# Antibody mutations at the surface of a MIP18 family-like protein

A lone glutamate supplied the only charged side chain in a site otherwise rich in prolines and aromatic rings. The site belonged to a MIP18 family-like domain-containing protein from Chloroflexota, and the binder was an antibody Fv. All structures and effects on binding reported here were computed, and none was measured in an experiment.

Target sequence: MSMAEMSDRERLIRESLREVVDPEIGLDVIALGLVEEVNFQDDQDQIEIKMLLTTPFCPYAPWMVQQVREKAAESEPGQGKTVEVEVLPKPWDPTMMEDPSLLGFGTGGW

Starting design: VH: QVQLVQSGAEVKKPGASVKVSCKAFGYTFNGGTIHWVRQAPGQGLEWVGWIDANGTITKYAQKFQGRVTMTRDTSISTAYMELSRLRSDDTAVYYCARPLNPFGPDLSMVWGQGTMVTVSS VL: DIQMTQSPSSVSASVGDRVTIACRASQDIDNYLNWYQQRPGKAPQLLIYAASNLASGVPSRFSGSGSGTDFTLTINSLQPEDFATYYCQQTYDPSRTFGGGTKLEIK

This is the structural model for those sequences.
Amino acid sequence: MSMAEMSDRERLIRESLREVVDPEIGLDVIALGLVEEVNFQDDQDQIEIKMLLTTPFCPYAPWMVQQVREKAAESEPGQGKTVEVEVLPKPWDPTMMEDPSLLGFGTGGW
Amino acid sequence: QVQLVQSGAEVKKPGASVKVSCKAFGYTFNGGTIHWVRQAPGQGLEWVGWIDANGTITKYAQKFQGRVTMTRDTSISTAYMELSRLRSDDTAVYYCARPLNPFGPDLSMVWGQGTMVTVSS
Amino acid sequence: DIQMTQSPSSVSASVGDRVTIACRASQDIDNYLNWYQQRPGKAPQLLIYAASNLASGVPSRFSGSGSGTDFTLTINSLQPEDFATYYCQQTYDPSRTFGGGTKLEIK
Repeated sequence: MSMAEMSDRERLIRESLREVVDPEIGLDVIALGLVEEVNFQDDQDQIEIKMLLTTPFCPYAPWMVQQVREKAAESEPGQGKTVEVEVLPKPWDPTMMEDPSLLGFGTGGW
Repeated sequence: QVQLVQSGAEVKKPGASVKVSCKAFGYTFNGGTIHWVRQAPGQGLEWVGWIDANGTITKYAQKFQGRVTMTRDTSISTAYMELSRLRSDDTAVYYCARPLNPFGPDLSMVWGQGTMVTVSS
Repeated sequence: DIQMTQSPSSVSASVGDRVTIACRASQDIDNYLNWYQQRPGKAPQLLIYAASNLASGVPSRFSGSGSGTDFTLTINSLQPEDFATYYCQQTYDPSRTFGGGTKLEIK
């Protein structure tokens, strides 16, 4: 999805989520491309966030999910909303990052 | 292969500060979190904190909050840990560590050789 | 910060013995727990990640088990190179707290 198709309220939530850093990698969840969808269920005062993990054994996964929930709820669009976060089974790939070159895409040996 | 080389041993008096450096060699990408762990003589490992890839976000263990500052200069692939208001019980070997494989689930780390900091009156 | 309690603090054993080391977390940490081996004068080395998975190059005589708050490292058929100190570490949140360590000594 391009930024030109994103609503202002979705953009504000995604900016808030830049405060959530993956401690192993040292990059935020938006830079890593971990946030797939931000859906607004206005009739239920609910925001649904669908996200990925970088590996099946991702350390801090429960902590990161809670951080995403909290930061979204603290954002302007999140005021008065219940935030639900779902971890998708879809595998993550480095090309989903905003800038894959930050990991030296394809080099390994970190 | 990445290698971490730390600054040399330090002897300090109580109340002073120490700044330990950790320089990375052998890779072109400067991302990844840098962790600091200490170990007093004959004692266990104690996590001190970490600093993120950009050097802007830190997390410190509660016992060090207010006394430790972690910084990094990515232009020279170097991280720093500064501990102030030193006490005799801060005497320890201080290690830096970073992830070996950012995609790996196992949290494998590359460790520096350690820096002995001795605090004595 | 999540507190990790290790027991015993030391154990004396012979080559060929089976040794069990325990680690308890102050809260449910699911399976987010690592085990490390540290030989004197050396940096720690990862043995087990995510409670039960052997790190690359670790002999099969090492095994880990547990979830929630109670975890165990087991060494089957102890070898001379296994005399070291062992640490658990939670990876549930960024505070990455270590247990107090268990020193394994040759009898």

Residues were numbered sequentially along each chain, without a standard antibody scheme.

In the starting model, the heavy chain covered the target loop from Val21 to Gly26, which held the glutamate, Glu24. It also reached a hydrophobic patch that included target Trp92, Leu103 and Trp110. The light chain lay along the target from Phe57 to Trp63, and light-chain Arg96 formed a salt bridge with target Glu24. Each mutant was made from the best design so far and compared with it, and its mutations were carried forward only if it ranked better.

## Mutant 1

Heavy-chain Gly31 was changed to Leu and heavy-chain Pro99 to Arg. Gly31, in CDR-H1, had no stable target contact, while Pro99, in CDR-H3, rested against target Glu24. The mutant ranked far better and became the best design so far.

Arg99 formed a salt bridge with target Glu24, whereas Leu31 made no lasting contact. The pose shifted, and heavy-chain Thr33 and His35 gained hydrogen bonds to target Glu24 and Tyr60, respectively. Giving the carboxylate a positive partner in CDR-H3 probably helped, although the two mutations were not tested apart.

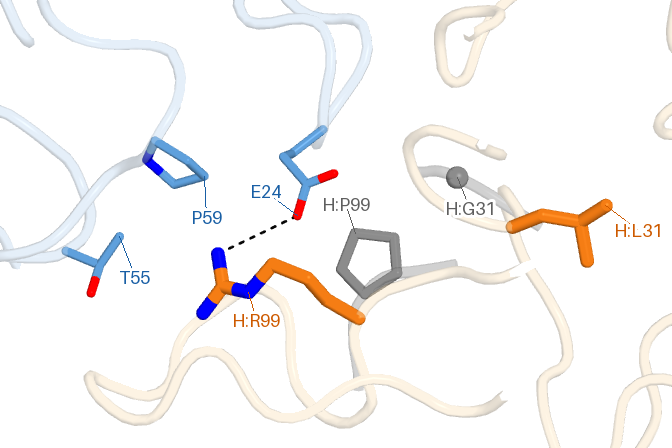
Heavy-chain Pro99 to Arg and Gly31 to Leu with target Glu24, Thr55 and Pro59, showing old side chains in gray, new ones in orange and target residues in blue. The close-ups each come from a single predicted structure, whose polar contacts are dashed; the text counts only contacts that most of the models share.

## Mutant 2

This mutant combined heavy-chain Ala53 to Glu in CDR-H2 with light-chain Asn53 to Tyr in CDR-L2. The alanine had shared a backbone hydrogen bond with target Pro23, and the asparagine had touched target Phe57. The pair ranked far worse, and no reliable binding pose emerged. A larger, acidic side chain may have crowded the target loop or been repelled by its Glu24, though the tyrosine could also have interfered.

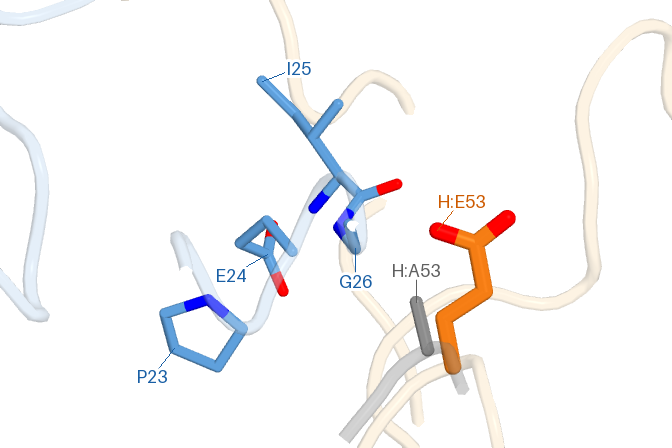
Heavy-chain Ala53 to Glu, overlaid on the earlier pose beside target Pro23, Glu24, Ile25 and Gly26.

## Mutant 3

Heavy-chain Asn30 became Pro, light-chain Tyr32 became Met and light-chain Asn53 became Asp. Asn30 had no consistent partner, Tyr32 in CDR-L1 lay against target Pro62, and Asn53 met target Phe57. The result ranked far worse.

Met32 touched target Pro59, Tyr60 and Pro62, but neither Pro30 nor Asp53 engaged the target. In the shifted pose, the hydrogen bonds gained in mutant 1 were lost, which may have outweighed the methionine's wider reach.

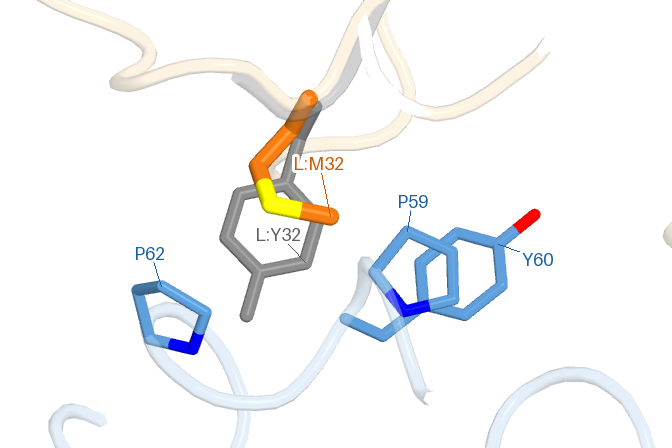
Light-chain Tyr32 to Met with target Pro59, Tyr60 and Pro62.

## Mutant 4

Light-chain Tyr32 to Thr and Tyr92 to Met replaced CDR-L1 and CDR-L3 rings that had both rested on target Pro62. This mutant ranked far worse. Met92 still reached that proline, but Thr32 only grazed target Pro59, and the pose moved. Aromatic faces stack well on proline rings, and the replacements probably gave poorer support.

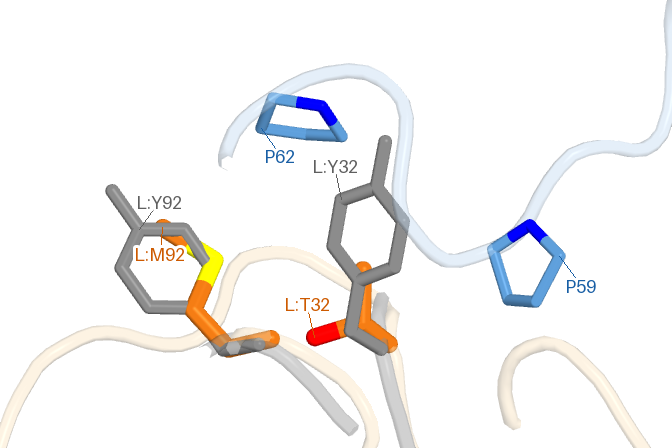
Light-chain Tyr32 to Thr and Tyr92 to Met with target Pro59 and Pro62.

## Mutant 5

The mutations were heavy-chain Ala53 to His, light-chain Tyr49 to Asp and light-chain Ala50 to Met. Ala53 had bonded through its backbone to target Pro23, while framework Tyr49 and CDR-L2 Ala50 lay against target Phe57. Together they ranked far worse, and the antibody could not be placed with confidence. Added bulk at either alanine, or a charge beside the target's phenyl ring, could have been responsible.

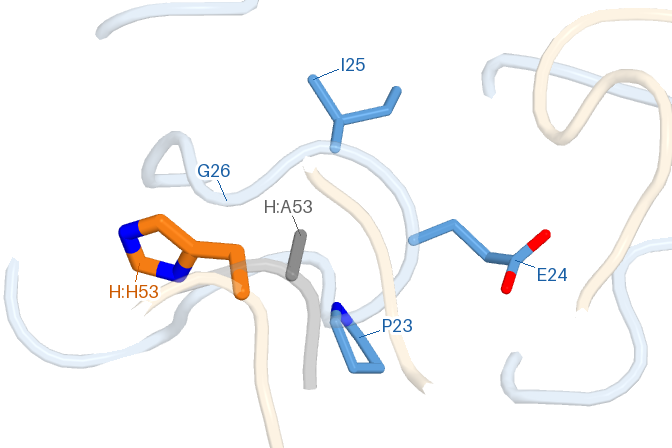
Heavy-chain Ala53 to His, overlaid on the earlier pose beside target Pro23, Glu24, Ile25 and Gly26.

## Mutant 6

Heavy-chain Pro102 to Ala accompanied light-chain Tyr32 to Thr and Arg96 to Tyr. Pro102 in CDR-H3 had brushed target Glu24 and Thr55, and Tyr32 had touched target Pro62. Arg96 in CDR-L3 had lain against target Pro59 and Tyr60, hydrogen-bonding to the proline's backbone. The combination ranked worse.

Tyr96 preserved the arginine's contacts, and Ala102 touched target Ile25 and made a backbone hydrogen bond to target Glu24. However, neither Thr32 nor light-chain Tyr92 held target Pro62, a plausible source of the decline.

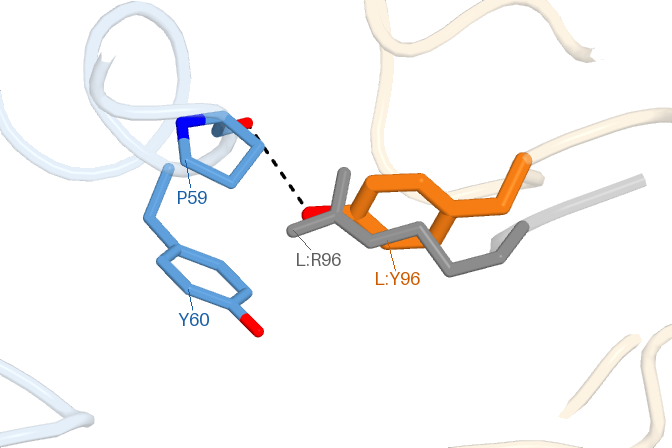
Light-chain Arg96 to Tyr with target Pro59 and Tyr60.

## Mutant 7

Heavy-chain Arg99 was changed to Tyr, light-chain Pro94 to Gly and light-chain Arg96 to Asn. Arg99 had paired with target Glu24, Pro94 had met target Trp63, and Arg96 had held target Pro59 and Tyr60. This set ranked worse. Tyr99 settled against target Pro59, while Gly94 and Asn96 had no stable contacts. Both the missing salt bridge and the smaller CDR-L3 residues probably contributed.

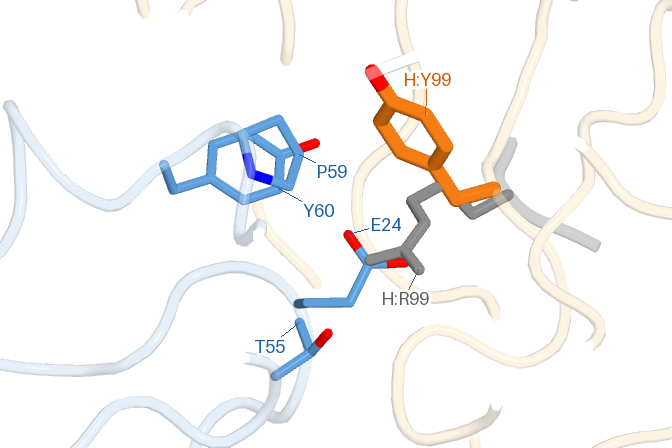
Heavy-chain Arg99 to Tyr with target Glu24, Thr55, Pro59 and Tyr60.

## Mutant 8

Heavy-chain Leu31 became Lys, heavy-chain Asn101 became Gly and light-chain Ser95 became Ile. None of the old residues, in CDR-H1, CDR-H3 and CDR-L3 respectively, had a persistent target contact. The mutant ranked better and was carried forward as the best design so far.

Lys31 only brushed target Ile25, and Gly101 and Ile95 had no steady partners. Heavy-chain Phe29 gained contact with target Ile25, while heavy-chain Thr33 lost a hydrogen bond to target Glu24. The contacts did not clearly explain the gain, which may have reflected altered loop shape.

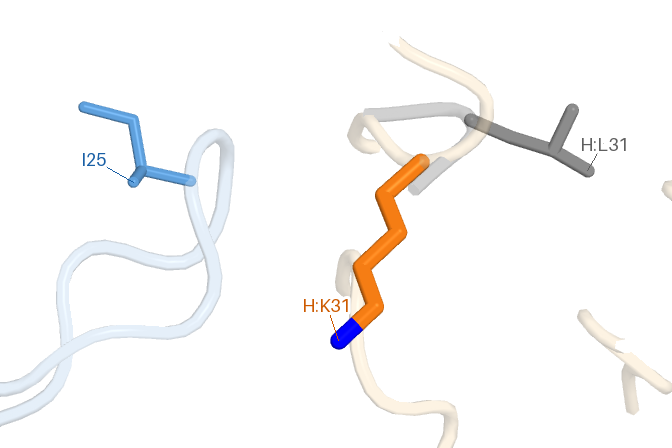
Heavy-chain Leu31 to Lys with target Ile25.

## Mutant 9

In CDR-L3, light-chain Pro94 was mutated to Asp and Arg96 to Lys. The proline had leaned on target Trp63, and the arginine had engaged target Tyr60 and the Pro59 backbone. The mutant ranked far worse, with no dependable pose. Lysine kept the charge but lacked arginine's flat guanidinium group, and aspartate put a charge where a nonpolar ring had been, so either could have disrupted the fit.

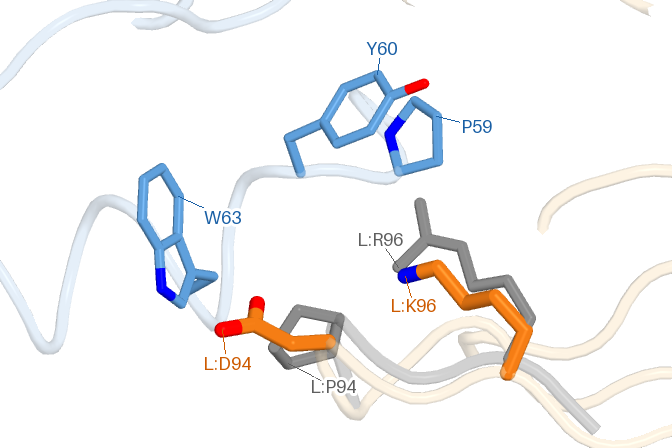
Light-chain Arg96 to Lys and Pro94 to Asp, overlaid on the earlier pose beside target Pro59, Tyr60 and Trp63.

## Mutant 10

Heavy-chain Phe103 to Ile was paired with light-chain Tyr49 to Ser. Phe103 in CDR-H3 had sat among target Ile25, Thr54, Trp92, Leu103 and Phe105, and Tyr49 had adjoined target Phe57. These mutations ranked far worse. Neither new side chain maintained contact, and the pose shifted. Isoleucine, though hydrophobic, probably could not fill the ring's place, and serine offered little surface to the target's phenylalanine.

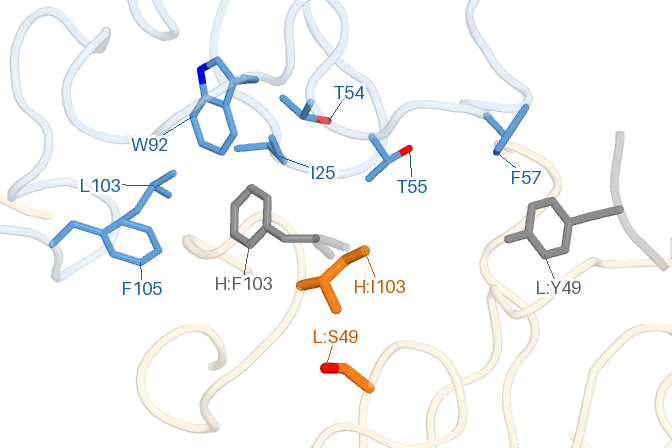
Heavy-chain Phe103 to Ile and light-chain Tyr49 to Ser with target Ile25, Phe57, Trp92, Leu103 and Phe105.

## Mutant 11

Heavy-chain Ala53 and light-chain Asp93 were each changed to Ser. Ala53 had made its backbone hydrogen bond with target Pro23, whereas Asp93 in CDR-L3 had no regular partner. The design ranked far worse.

Ser53 lost that bond and only skimmed target Ile25 and Gly26, and Ser93 stayed unengaged. Neighbouring heavy-chain Asn54 no longer rested on target Gly26. Alongside the glutamate and histidine mutants, this suggested little tolerance for added size or polarity at heavy-chain position 53.

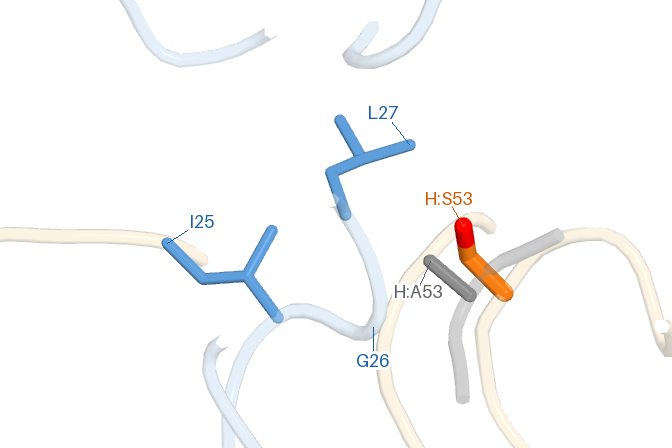
Heavy-chain Ala53 to Ser with target Ile25, Gly26 and Leu27.

## Mutant 12

Light-chain Thr91 to Asp and Arg96 to Leu both altered CDR-L3. Thr91 had touched target Pro59, and Arg96 had bonded to that residue's backbone while lying against target Tyr60. Compared with the best design so far, the mutant ranked far worse. Asp91 retained the proline contact, but Leu96 held nothing, presumably because it was shorter and had no side-chain hydrogen-bond donor. An acid beside the nonpolar proline may have added to the cost.

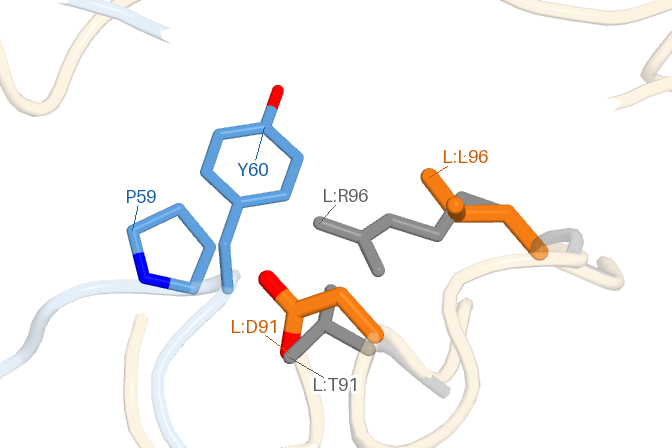
Light-chain Thr91 to Asp and Arg96 to Leu with target Pro59 and Tyr60.

## Mutant 13

Heavy-chain Arg99 became Asn, light-chain Thr91 became Asn and light-chain Arg96 became Ser. By this stage, Arg99 lay against target Glu24 and hydrogen-bonded to target Thr55. Thr91 met target Pro59, and Arg96 engaged target Pro59 and Tyr60. The mutant ranked far worse and yielded no trustworthy pose. Short, neutral side chains probably could not replace the reach and charge of the arginines.

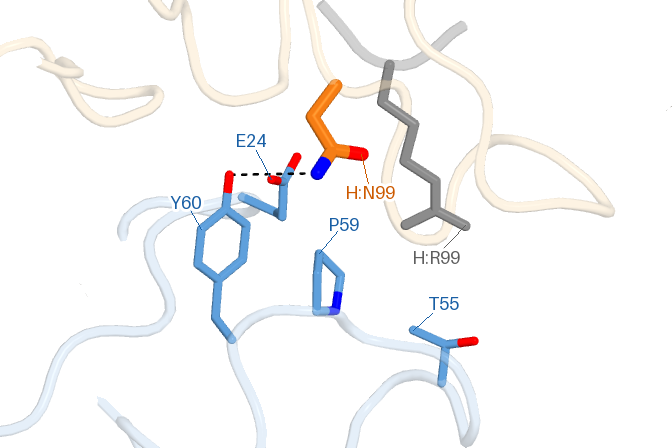
Heavy-chain Arg99 to Asn with target Glu24, Thr55, Pro59 and Tyr60.

## Mutant 14

Heavy-chain Phe29 was changed to Ile and light-chain Arg96 to Tyr. Phe29 in CDR-H1 had touched target Ile25, Leu103 and Trp110, and Arg96 had held target Pro59 and Tyr60. This pairing ranked worse. Ile29 lost the hydrophobic contacts, while Tyr96 kept the hydrogen bond to target Pro59 but no longer lay on target Tyr60. Reduced packing in both places was the likely cause.

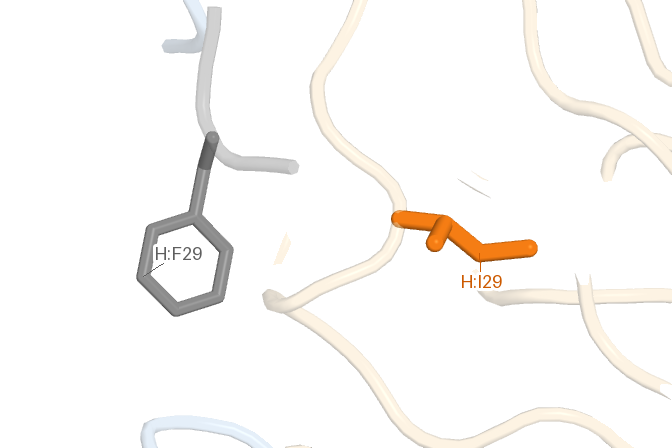
Heavy-chain Phe29 to Ile, with no target residue near enough to be drawn.

## Mutant 15

Heavy-chain Asn54 to Asp was combined with light-chain Arg96 to Lys. Asn54 in CDR-H2 had rested on target Gly26 and hydrogen-bonded to its backbone, while Arg96 had contacted target Pro59 and Tyr60. The mutant ranked far worse, and its pose was uncertain. Aspartate lacks the amide's hydrogen-bond donor, which may have mattered, but lysine had also appeared in mutant 9, so the cause remained ambiguous.

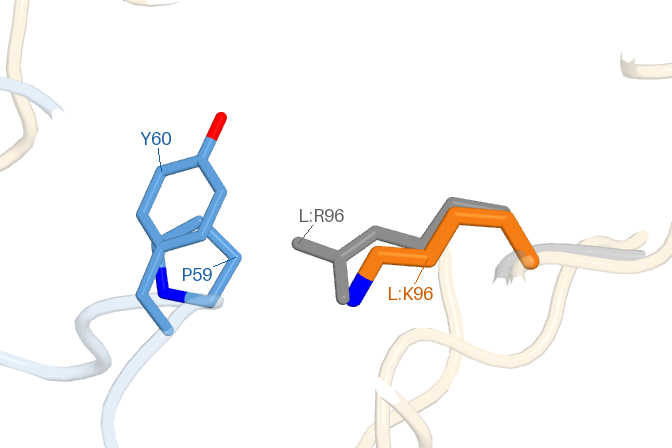
Light-chain Arg96 to Lys, overlaid on the earlier pose beside target Pro59 and Tyr60.

## Mutant 16

This mutant carried heavy-chain Asp52 to Leu, heavy-chain Phe103 to Met and light-chain Thr91 to Tyr. Asp52 in CDR-H2 had met target Pro23, Phe103 had occupied the patch around target Trp92, and Thr91 had touched target Pro59. It ranked far worse, with no convincing placement on the target. Possible reasons included a disturbed CDR-H2, the loss of a rigid ring and crowding by the tyrosine.

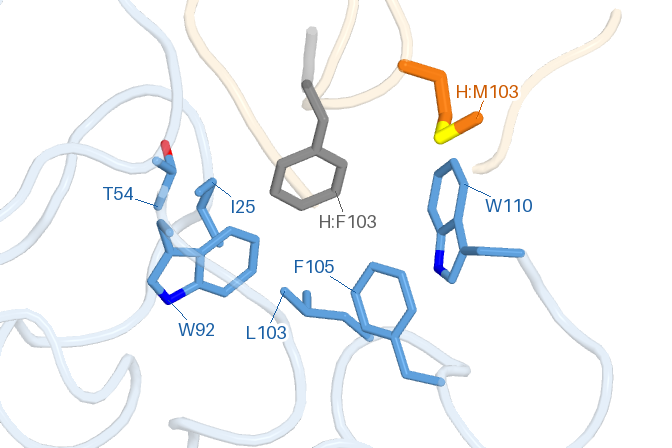
Heavy-chain Phe103 to Met, overlaid on the earlier pose among target Ile25, Thr54, Trp92, Leu103, Phe105 and Trp110.

## Mutant 17

Heavy-chain Phe29 was mutated to Asn and heavy-chain Asp52 to Ile. The phenylalanine had lain against target Ile25, Leu103 and Trp110, and the aspartate against target Pro23. The result ranked far worse, and no pose could be assigned reliably. A small amide probably suited the hydrophobic patch poorly, and branched isoleucine may have distorted CDR-H2.

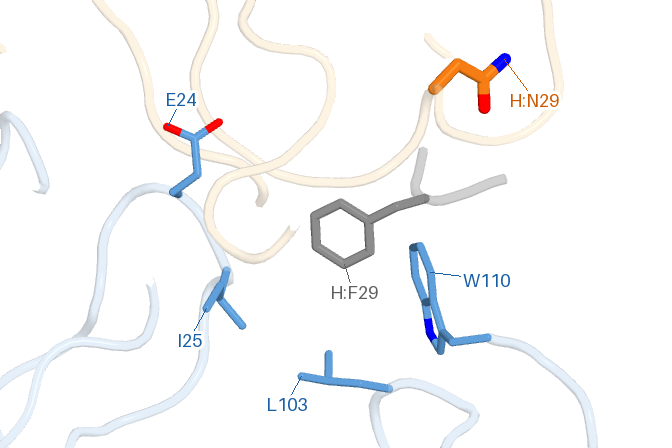
Heavy-chain Phe29 to Asn, overlaid on the earlier pose beside target Glu24, Ile25, Leu103 and Trp110.

## The final design

Mutant 8 was the best overall and ranked far better than the start, with a confidently predicted interface. Its net mutations were heavy-chain Gly31 to Lys, Pro99 to Arg and Asn101 to Gly, plus light-chain Ser95 to Ile.

Final sequence: VH: QVQLVQSGAEVKKPGASVKVSCKAFGYTFNKGTIHWVRQAPGQGLEWVGWIDANGTITKYAQKFQGRVTMTRDTSISTAYMELSRLRSDDTAVYYCARRLGPFGPDLSMVWGQGTMVTVSS VL: DIQMTQSPSSVSASVGDRVTIACRASQDIDNYLNWYQQRPGKAPQLLIYAASNLASGVPSRFSGSGSGTDFTLTINSLQPEDFATYYCQQTYDPIRTFGGGTKLEIK

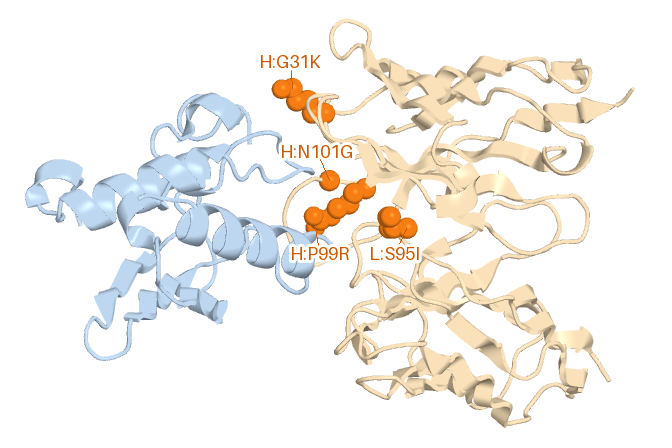
The whole final complex, with the target in pale blue, the binder in pale orange and side chains that differ from the start as orange spheres.

## What the target wanted from a binder

Because every mutant combined mutations, the preferences of individual positions remained inferences. Near target Glu24 and Thr55, the predictions favored a long, positive hydrogen-bond donor, heavy-chain Arg99. Its salt bridge alone was insufficient, since that bridge was absent from the final model and returned in mutants 10 and 11, which ranked far worse. Along target Pro23 to Gly26, they favored the compact CDR-H2 run of heavy-chain Asp52, Ala53 and Asn54.

On nonpolar surfaces, the predictions favored aromatic rings: heavy-chain Phe29 and Phe103 around target Ile25 and Leu103, light-chain Tyr49 at target Phe57, and light-chain Tyr32 and Tyr92 at target Pro62. They also favored light-chain Thr91 and Pro94 against target Pro59 and Trp63, respectively, and light-chain Arg96 for hydrogen-bonding to target Pro59 while covering target Tyr60. Every mutant that replaced this arginine ranked worse or far worse, even with lysine.

The predictions thus argued against trading contacting rings for aliphatic or small polar side chains, enlarging heavy-chain Ala53, placing acids beside target Phe57, Pro59 or Trp63, or shortening either arginine. They favored keeping the established packing, supplying a partner for target Glu24 and exploring loop positions with little direct contact.